# Nanobody mutations against an AraC/XylS-type HTH protein

The target was an HTH araC/xylS-type domain-containing protein from Bacillales: MDLLVKLNEALDYIEDNLTSEIDYKEIAGVACCSEYHFKRMFSFLAGVPLSEYIRRRRAISGLTPR

The starting nanobody, numbered sequentially along its chain, was: DVQLVESGGGLVQPGGSLRLSCAASGRLGSNKGIGWFRQAPGKAREFVVAILYDGSTIDAVSLEGRFTISRDNAKNTVYLQINSLRPEDTAVYYCASFDEAFAGLARDESFYLYWGQGTLVTVSS

The predicted pose of the binder on its target:
Amino acid sequence: MDLLVKLNEALDYIEDNLTSEIDYKEIAGVACCSEYHFKRMFSFLAGVPLSEYIRRRRAISGLTPR
Amino acid sequence: DVQLVESGGGLVQPGGSLRLSCAASGRLGSNKGIGWFRQAPGKAREFVVAILYDGSTIDAVSLEGRFTISRDNAKNTVYLQINSLRPEDTAVYYCASFDEAFAGLARDESFYLYWGQGTLVTVSS
């Protein structure tokens, strides 16, 4: 399975769910890896922690969970 | 899925200018950037410039500002203005999309998921 494709699917999942409570296990599941591995890989590639990325996306988009 | 279609290539004289377009079929999300790459005959494909959704840009150091990128998000289109064309600019130019989470890696083509077919720019000698 192509890792780039799975990473992009996980990021699209985040974008589609910015107004929801996001479970990090669900994000990692979309990428077909454990939460631990996804968070490490994401931080390395994106240069920010996953939680900070989501916070920034919500702020830029004007969206918050209920 | 996103499909990207480049246009605007052609034959130009040295010192001339061209504007390339990259039109997206479907909707690019506000989290997707667009980059331009080029491949000259017999050479590896190389990064030219990228633009984020908010209009900020990532330039290749070696191109000395002759390449200006812009985007019109309402038209789902990115433009590449190439000025002061030189014979060494002859190449097939490709647009491609990447997720902006990876903007720090935008010069690396392996982080671009969707690619256009390319448009040929020929600068006569």
């Amino acid at each position: 399975m192509d890792l780039l494709v799975k990473l992009n699917e996980a990021l699209d999942y985040i974008e589609d769910n910015l107004t929801s409570e996001i479970d990090y296990k669900e994000i990692a599941g979309v990428a077909c890896c454990s939460e631990y591995h996804f968070k490490r890989m994401f931080s390395f590639l994106a240069g920010v922690p996953l939680s900070e990325y989501i916070r920034r996306r919500r702020a830029i988009s004007g969206l918050t969970p209920r | 899925d996103v499909q990207l279609v480049e246009s605007g290539g052609g034959l130009v004289q040295p010192g001339g200018s061209l504007r390339l377009s990259c039109a997206a079929s479907g909707r690019l999300g506000s989290n997707k950037g667009i980059g331009w790459f080029r491949q000259a005959p017999g050479k590896a494909r190389e990064f030219v410039v990228a633009i984020l959704y908010d209009g900020s840009t990532i330039d290749a150091v070696s191109l000395e500002g002759r390449f200006t990128i812009s985007r019109d998000n309402a038209k789902n289109t990115v433009y590449l203005q190439i000025n002061s064309l030189r014979p060494e600019d002859t190449a097939v130019y490709y647009c491609a999309s990447f997720d902006e989470a990876f903007a720090g890696l935008a010069r690396d083509e392996s982080f671009y998921l969707y690619w256009g077919q390319g448009t040929l720019v020929t600068v006569s000698s």

Nothing was assayed; all structures and effects on binding were predicted by a model.

## CDR3 and CDR1 along the target's N-terminal end

The first mutant changed binder S to V at position 110 and L to Y at 113, both in CDR3. S110 had grazed target L4, while L113 lay against L4, V5 and N8. According to the prediction, the pair made the binder far worse at holding the target. No reliable placement emerged; tyrosine may have been too bulky, but neither mutation was isolated.

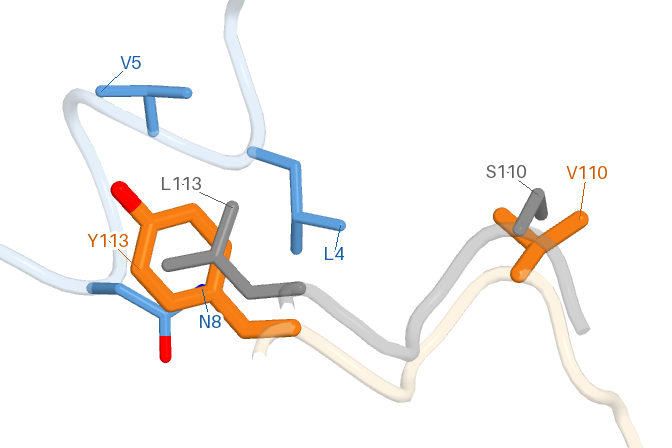
L to Y at 113 and S to V at 110 near target L4, V5 and N8, with old side chains gray, new ones orange and target residues blue. Here and below, any dashes link polar atoms that lie close in one sampled model; the text counts only contacts that most of the models share.

Next came G to R at 29 in CDR1, with F to L at 102 and F to W at 111 in CDR3. G29 had no stable contact, F102 touched target L7, L11 and L45, and F111 touched L45. Predicted affinity turned out higher, and this mutant became the parent sequence. R29 formed salt bridges with target D12 and D16, and binder K32 gained a hydrogen bond to N8. L102 kept L7 and L45, and W111 kept L45. Charge pairing plausibly helped, though the mutations shared the credit.

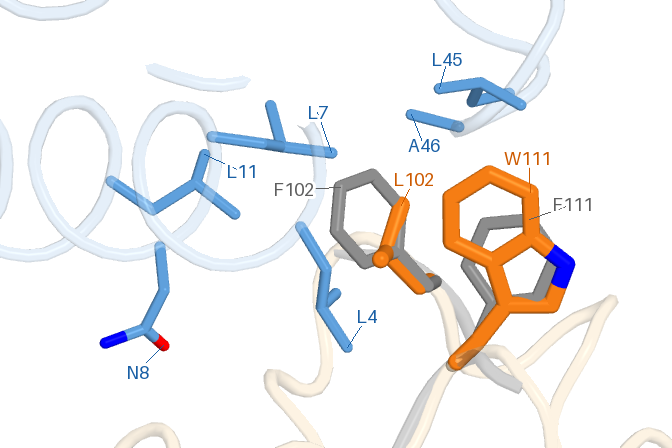
F to L at 102 and F to W at 111, with target L4, L7, L11 and L45.

Binder N31, resting on target E15 and R57, was changed to Y, and Y112, which skimmed L4, to R. When this was modeled, the complex was severely destabilized. The binder's position became uncertain, so no contacts explained the loss.

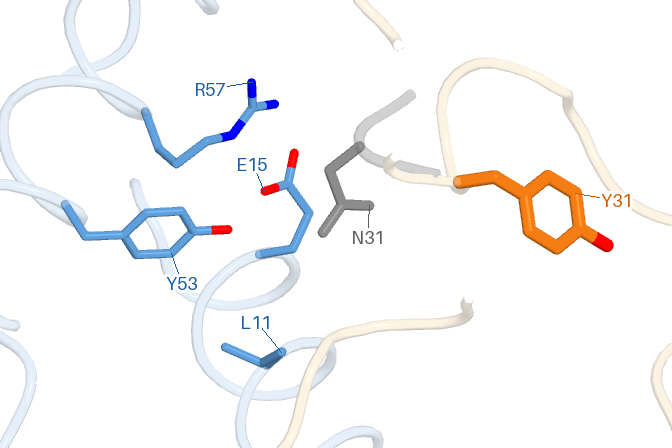
N to Y at 31, laid onto the parent's pose near target E15 and R57.

Another mutant combined K to R at 32, L to R at 52 in CDR2, and W to F at 111. K32 had hydrogen-bonded to target N8 and paired with D12, L52 had no lasting contact, and W111 touched L45. The model's reading was a probable large loss in affinity. R32 kept the salt bridge but not the hydrogen bond, R52 made no steady contact, and F111 still met L45. These small differences hardly explained the drop.

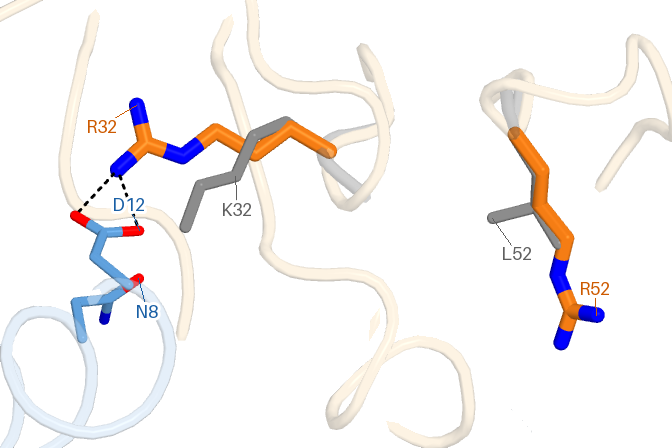
K to R at 32 and L to R at 52, with target N8 and D12.

K to R at 32 was then paired with D to M at 99 in CDR3. K32 held target N8 and D12, while D99 touched L11 and sat near the like-charged D12. Computed affinity roughly matched that of the parent sequence, which was retained. R32 preserved both polar contacts, M99 spread over L4, L7, N8 and L11, and binder W111 reached L4. Arginine therefore seemed tolerable at 32, while the added packing brought no net benefit.

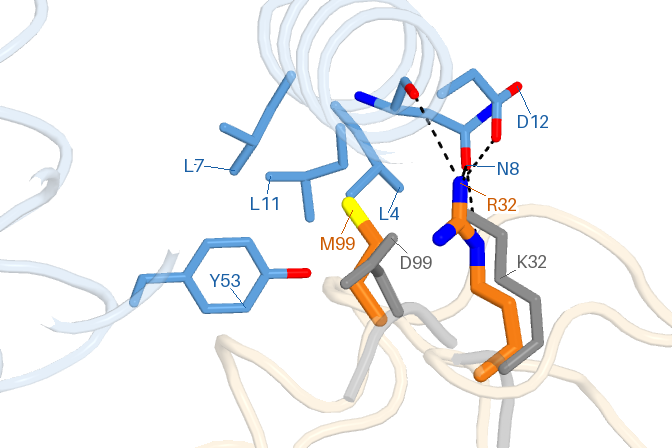
D to M at 99 and K to R at 32, with target L4, L7, N8, L11 and D12.

## CDR1 and the region from target D12 to R57

Binder S30, lightly touching target E15 and R57, was changed to R, and Y114, which brushed N8, to T. According to the prediction, these mutations made the binder better at holding the target, and both were carried forward. R30 only grazed E15, R57 and S61, and T114 had no stable contact. However, binder R29 gained a hydrogen bond to the backbone of D12, and N31 also bonded to D12, suggesting a better-seated CDR1.

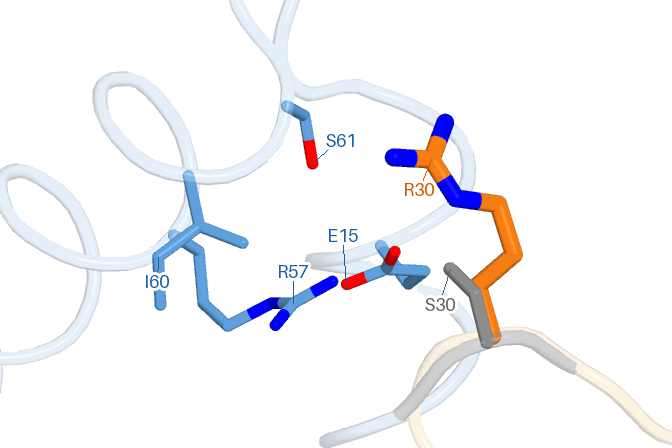
S to R at 30, with target E15, R57, I60 and S61.

N to S at 31 and K to Q at 32 followed. N31 had bonded to target D12 and touched E15, while K32 held N8 and D12. Predicted affinity turned out much lower. The model could not place the binder confidently, perhaps because serine was too short and neutral glutamine could not form a salt bridge.

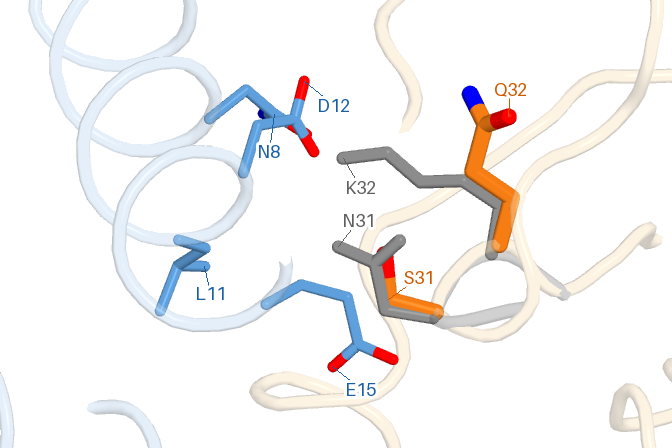
N to S at 31 and K to Q at 32, laid onto the parent's pose near target N8, D12 and E15.

The next mutations were L to I at 28 in CDR1 and E to V at 100 in CDR3. L28 had no steady contact, and E100 only skimmed target R57. When they were modeled, the complex was stabilized, giving a new parent sequence. I28 made no lasting contact either, but V100 settled against R57. Arginine's hydrocarbon stem can support nonpolar packing, which may have outweighed a loose charge attraction, although I28 could also have contributed.

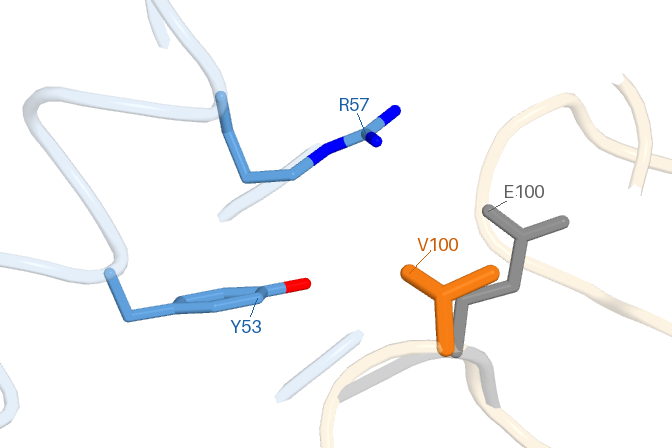
E to V at 100, with target Y53 and R57.

One mutant carried K to Y at 32, D to N at 99 and W to F at 111. K32 had held target N8 and D12, D99 lay on L11 near D12, and W111 covered L4 and L45. The model indicated a probable steep loss in affinity. Y32 hydrogen-bonded to N8 and D12 without a salt bridge, N99 kept L11, and F111 lost L4. Binder R29 also lost its backbone bond to D12. Removing the like charge at 99 apparently could not compensate.

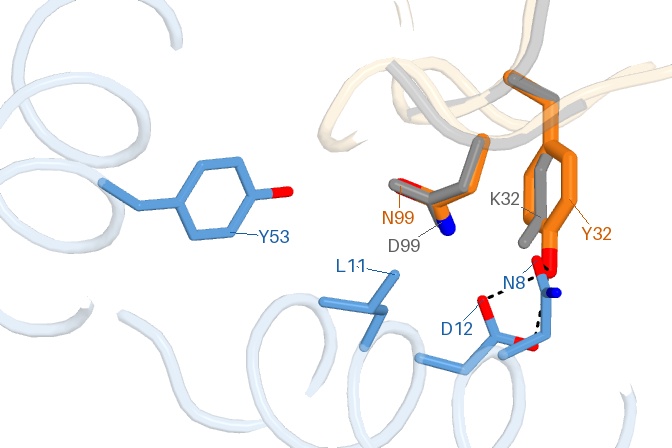
D to N at 99 and K to Y at 32, with target N8, L11 and D12.

## The patch around target L45 and its flanks

In CDR3, A was changed to V at 101 and L to F at 102. A101 had nestled against target L11, F42 and Y53, and L102 against L7 and L45. Computed affinity fell sharply relative to the parent sequence. V101 additionally reached A46 and F102 reached L4, but binder L105 lost L45 and R29 lost its backbone bond. The added bulk may have nudged both loops out of place.

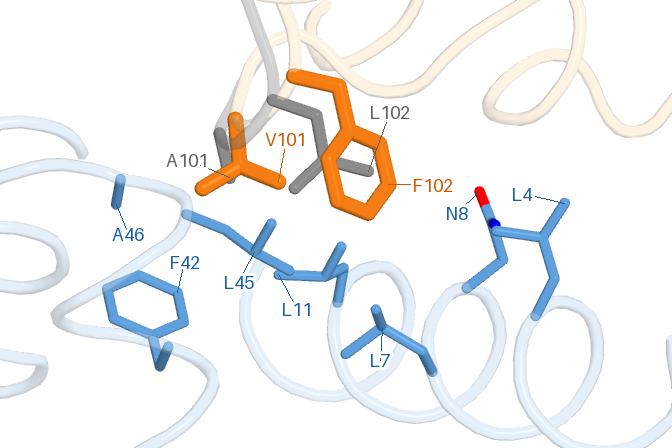
A to V at 101 and L to F at 102, with target L4, L7, L11, F42, L45 and A46.

In CDR1, R was changed to Q at 30 and K to S at 32. R30 had brushed target E15, R57, I60 and S61, while K32 held N8 and D12. According to the prediction, the binder became much worse at holding the target. No dependable complex emerged, plausibly because positive charge was stripped from a loop facing acidic residues.

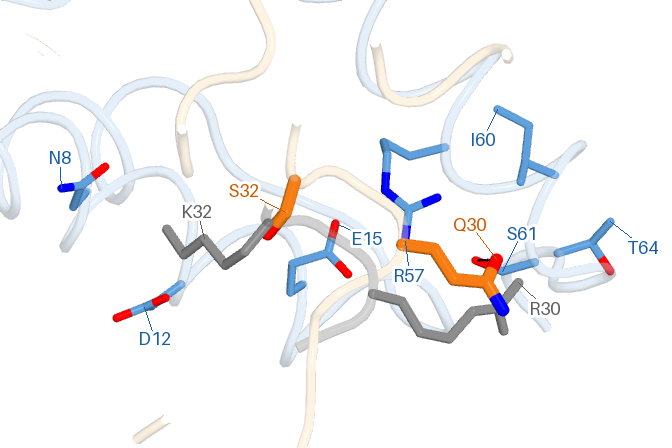
R to Q at 30 and K to S at 32, with target N8, D12, E15 and R57.

Binder L105, which lay on target L45, and Y112, which grazed L4, were each changed to I. Predicted affinity turned out far lower. The binding arrangement was unresolved; isoleucine's branching near the backbone might have disturbed CDR3.

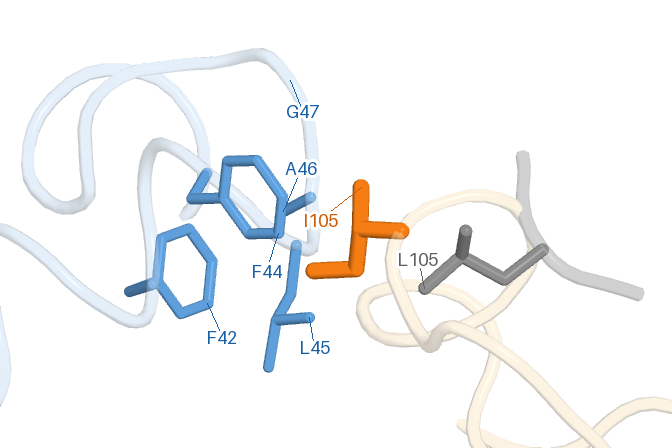
L to I at 105, laid onto the parent's pose near target F42, L45 and A46.

A further mutant combined D to I at 54 in CDR2, L to K at 105 and L to Y at 113. D54 had no stable contact, L105 touched target L45, and L113 touched L4, V5 and N8. When this was modeled, the complex was destabilized. I54 made no steady contact and K105 still met L45, but Y113 lost V5 and binder L102 lost L7. Poorer nonpolar packing was a likely cause.

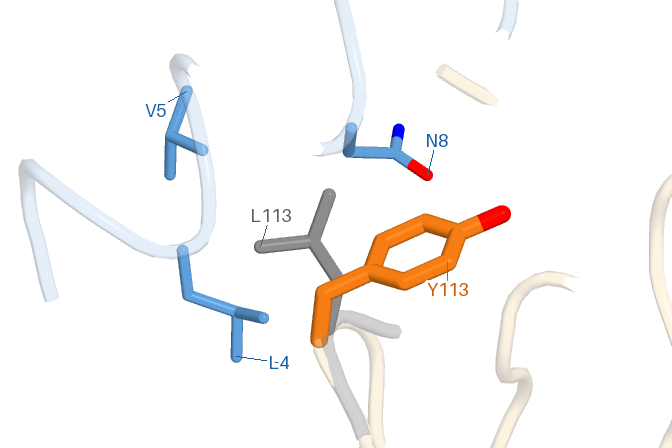
L to Y at 113, with target L4, V5 and N8.

N to K at 31 came with Y to W at 112 and L to S at 113. N31 had engaged target D12 and E15, Y112 skimmed L4, and L113 covered L4, V5 and N8. The model pointed to a probable large loss in affinity. It found no trustworthy placement, so losing N31's hydrogen bond or L113's packing remained only possible explanations.

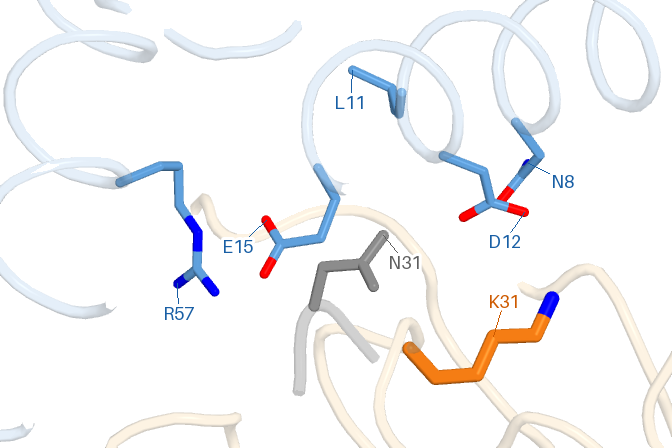
N to K at 31, laid onto the parent's pose near target D12 and E15.

D to E at 54 was paired with L to W at 102. D54 had no lasting contact, and L102 touched target L7 and L45. Computed affinity decreased relative to the parent sequence. E54 made no stable contact, while W102 added L4, L11, F42 and A46 and hydrogen-bonded to N8. Yet binder K32 lost N8 and L105 lost L45, suggesting that the large ring displaced useful contacts.

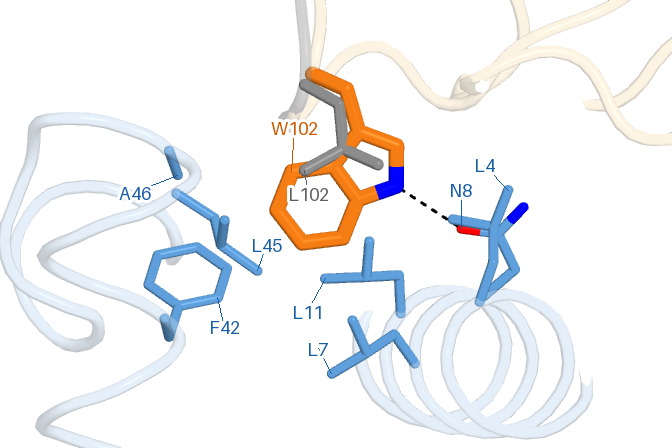
L to W at 102, with target L4, L7, N8, L11, F42, L45 and A46.

Another mutant joined D to F at 54, L to Y at 102 and L to G at 105. D54 had no steady contact, L102 touched target L7 and L45, and L105 touched L45. According to the prediction, these made the binder far worse at holding the target. Its placement was uncertain, perhaps because both leucines covering L45 were gone.

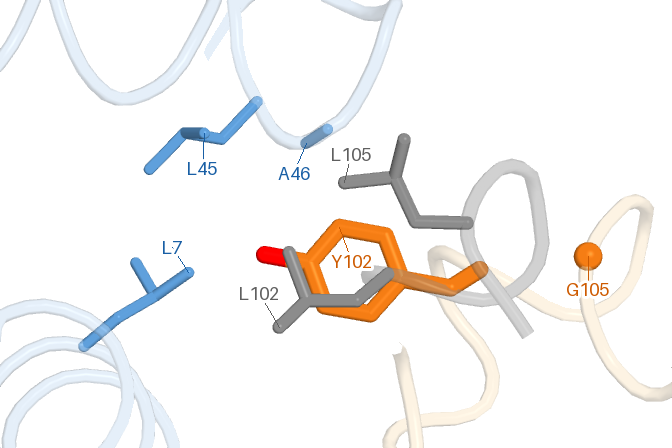
L to Y at 102 and L to G at 105, with target L7, L45 and A46.

## The whole interface

The best design was the parent sequence carrying I28, R29, R30, V100, L102, W111 and T114. Its interface was modeled with confidence, and its predicted binding far exceeded that of the starting nanobody.

Its sequence was: DVQLVESGGGLVQPGGSLRLSCAASGRIRRNKGIGWFRQAPGKAREFVVAILYDGSTIDAVSLEGRFTISRDNAKNTVYLQINSLRPEDTAVYYCASFDVALAGLARDESWYLTWGQGTLVTVSS

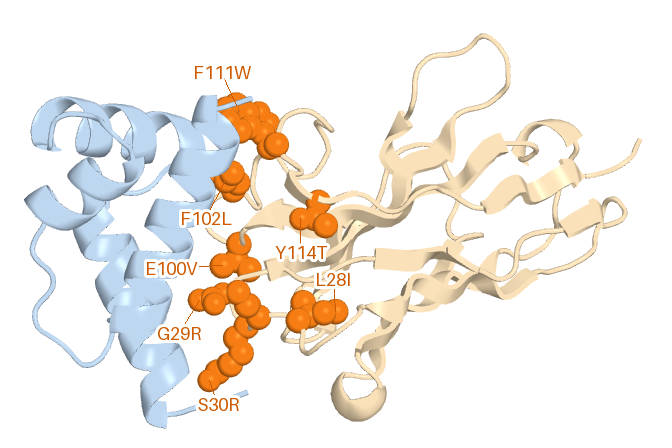
The final complex, with the target pale blue, the binder pale orange and side chains differing from the start as orange spheres.

In CDR1, the predictions favored positive and hydrogen-bonding side chains: R29 for target D12 and D16, N31 for D12 and E15, and K32 for N8 and D12. In CDR3, they favored nonpolar side chains of fitting size: V100 against target R57, small A101 against L11, F42 and Y53, leucines at 102 and 105 and tryptophan at 111 around L45, and L113 over L4, V5 and N8.

They disfavored mutants that removed the charge at binder position 32, put aromatic rings at 102, or replaced N31, L105, Y112 or L113, although none of these mutations was tested alone. Extra contacts did not pay when established ones were lost.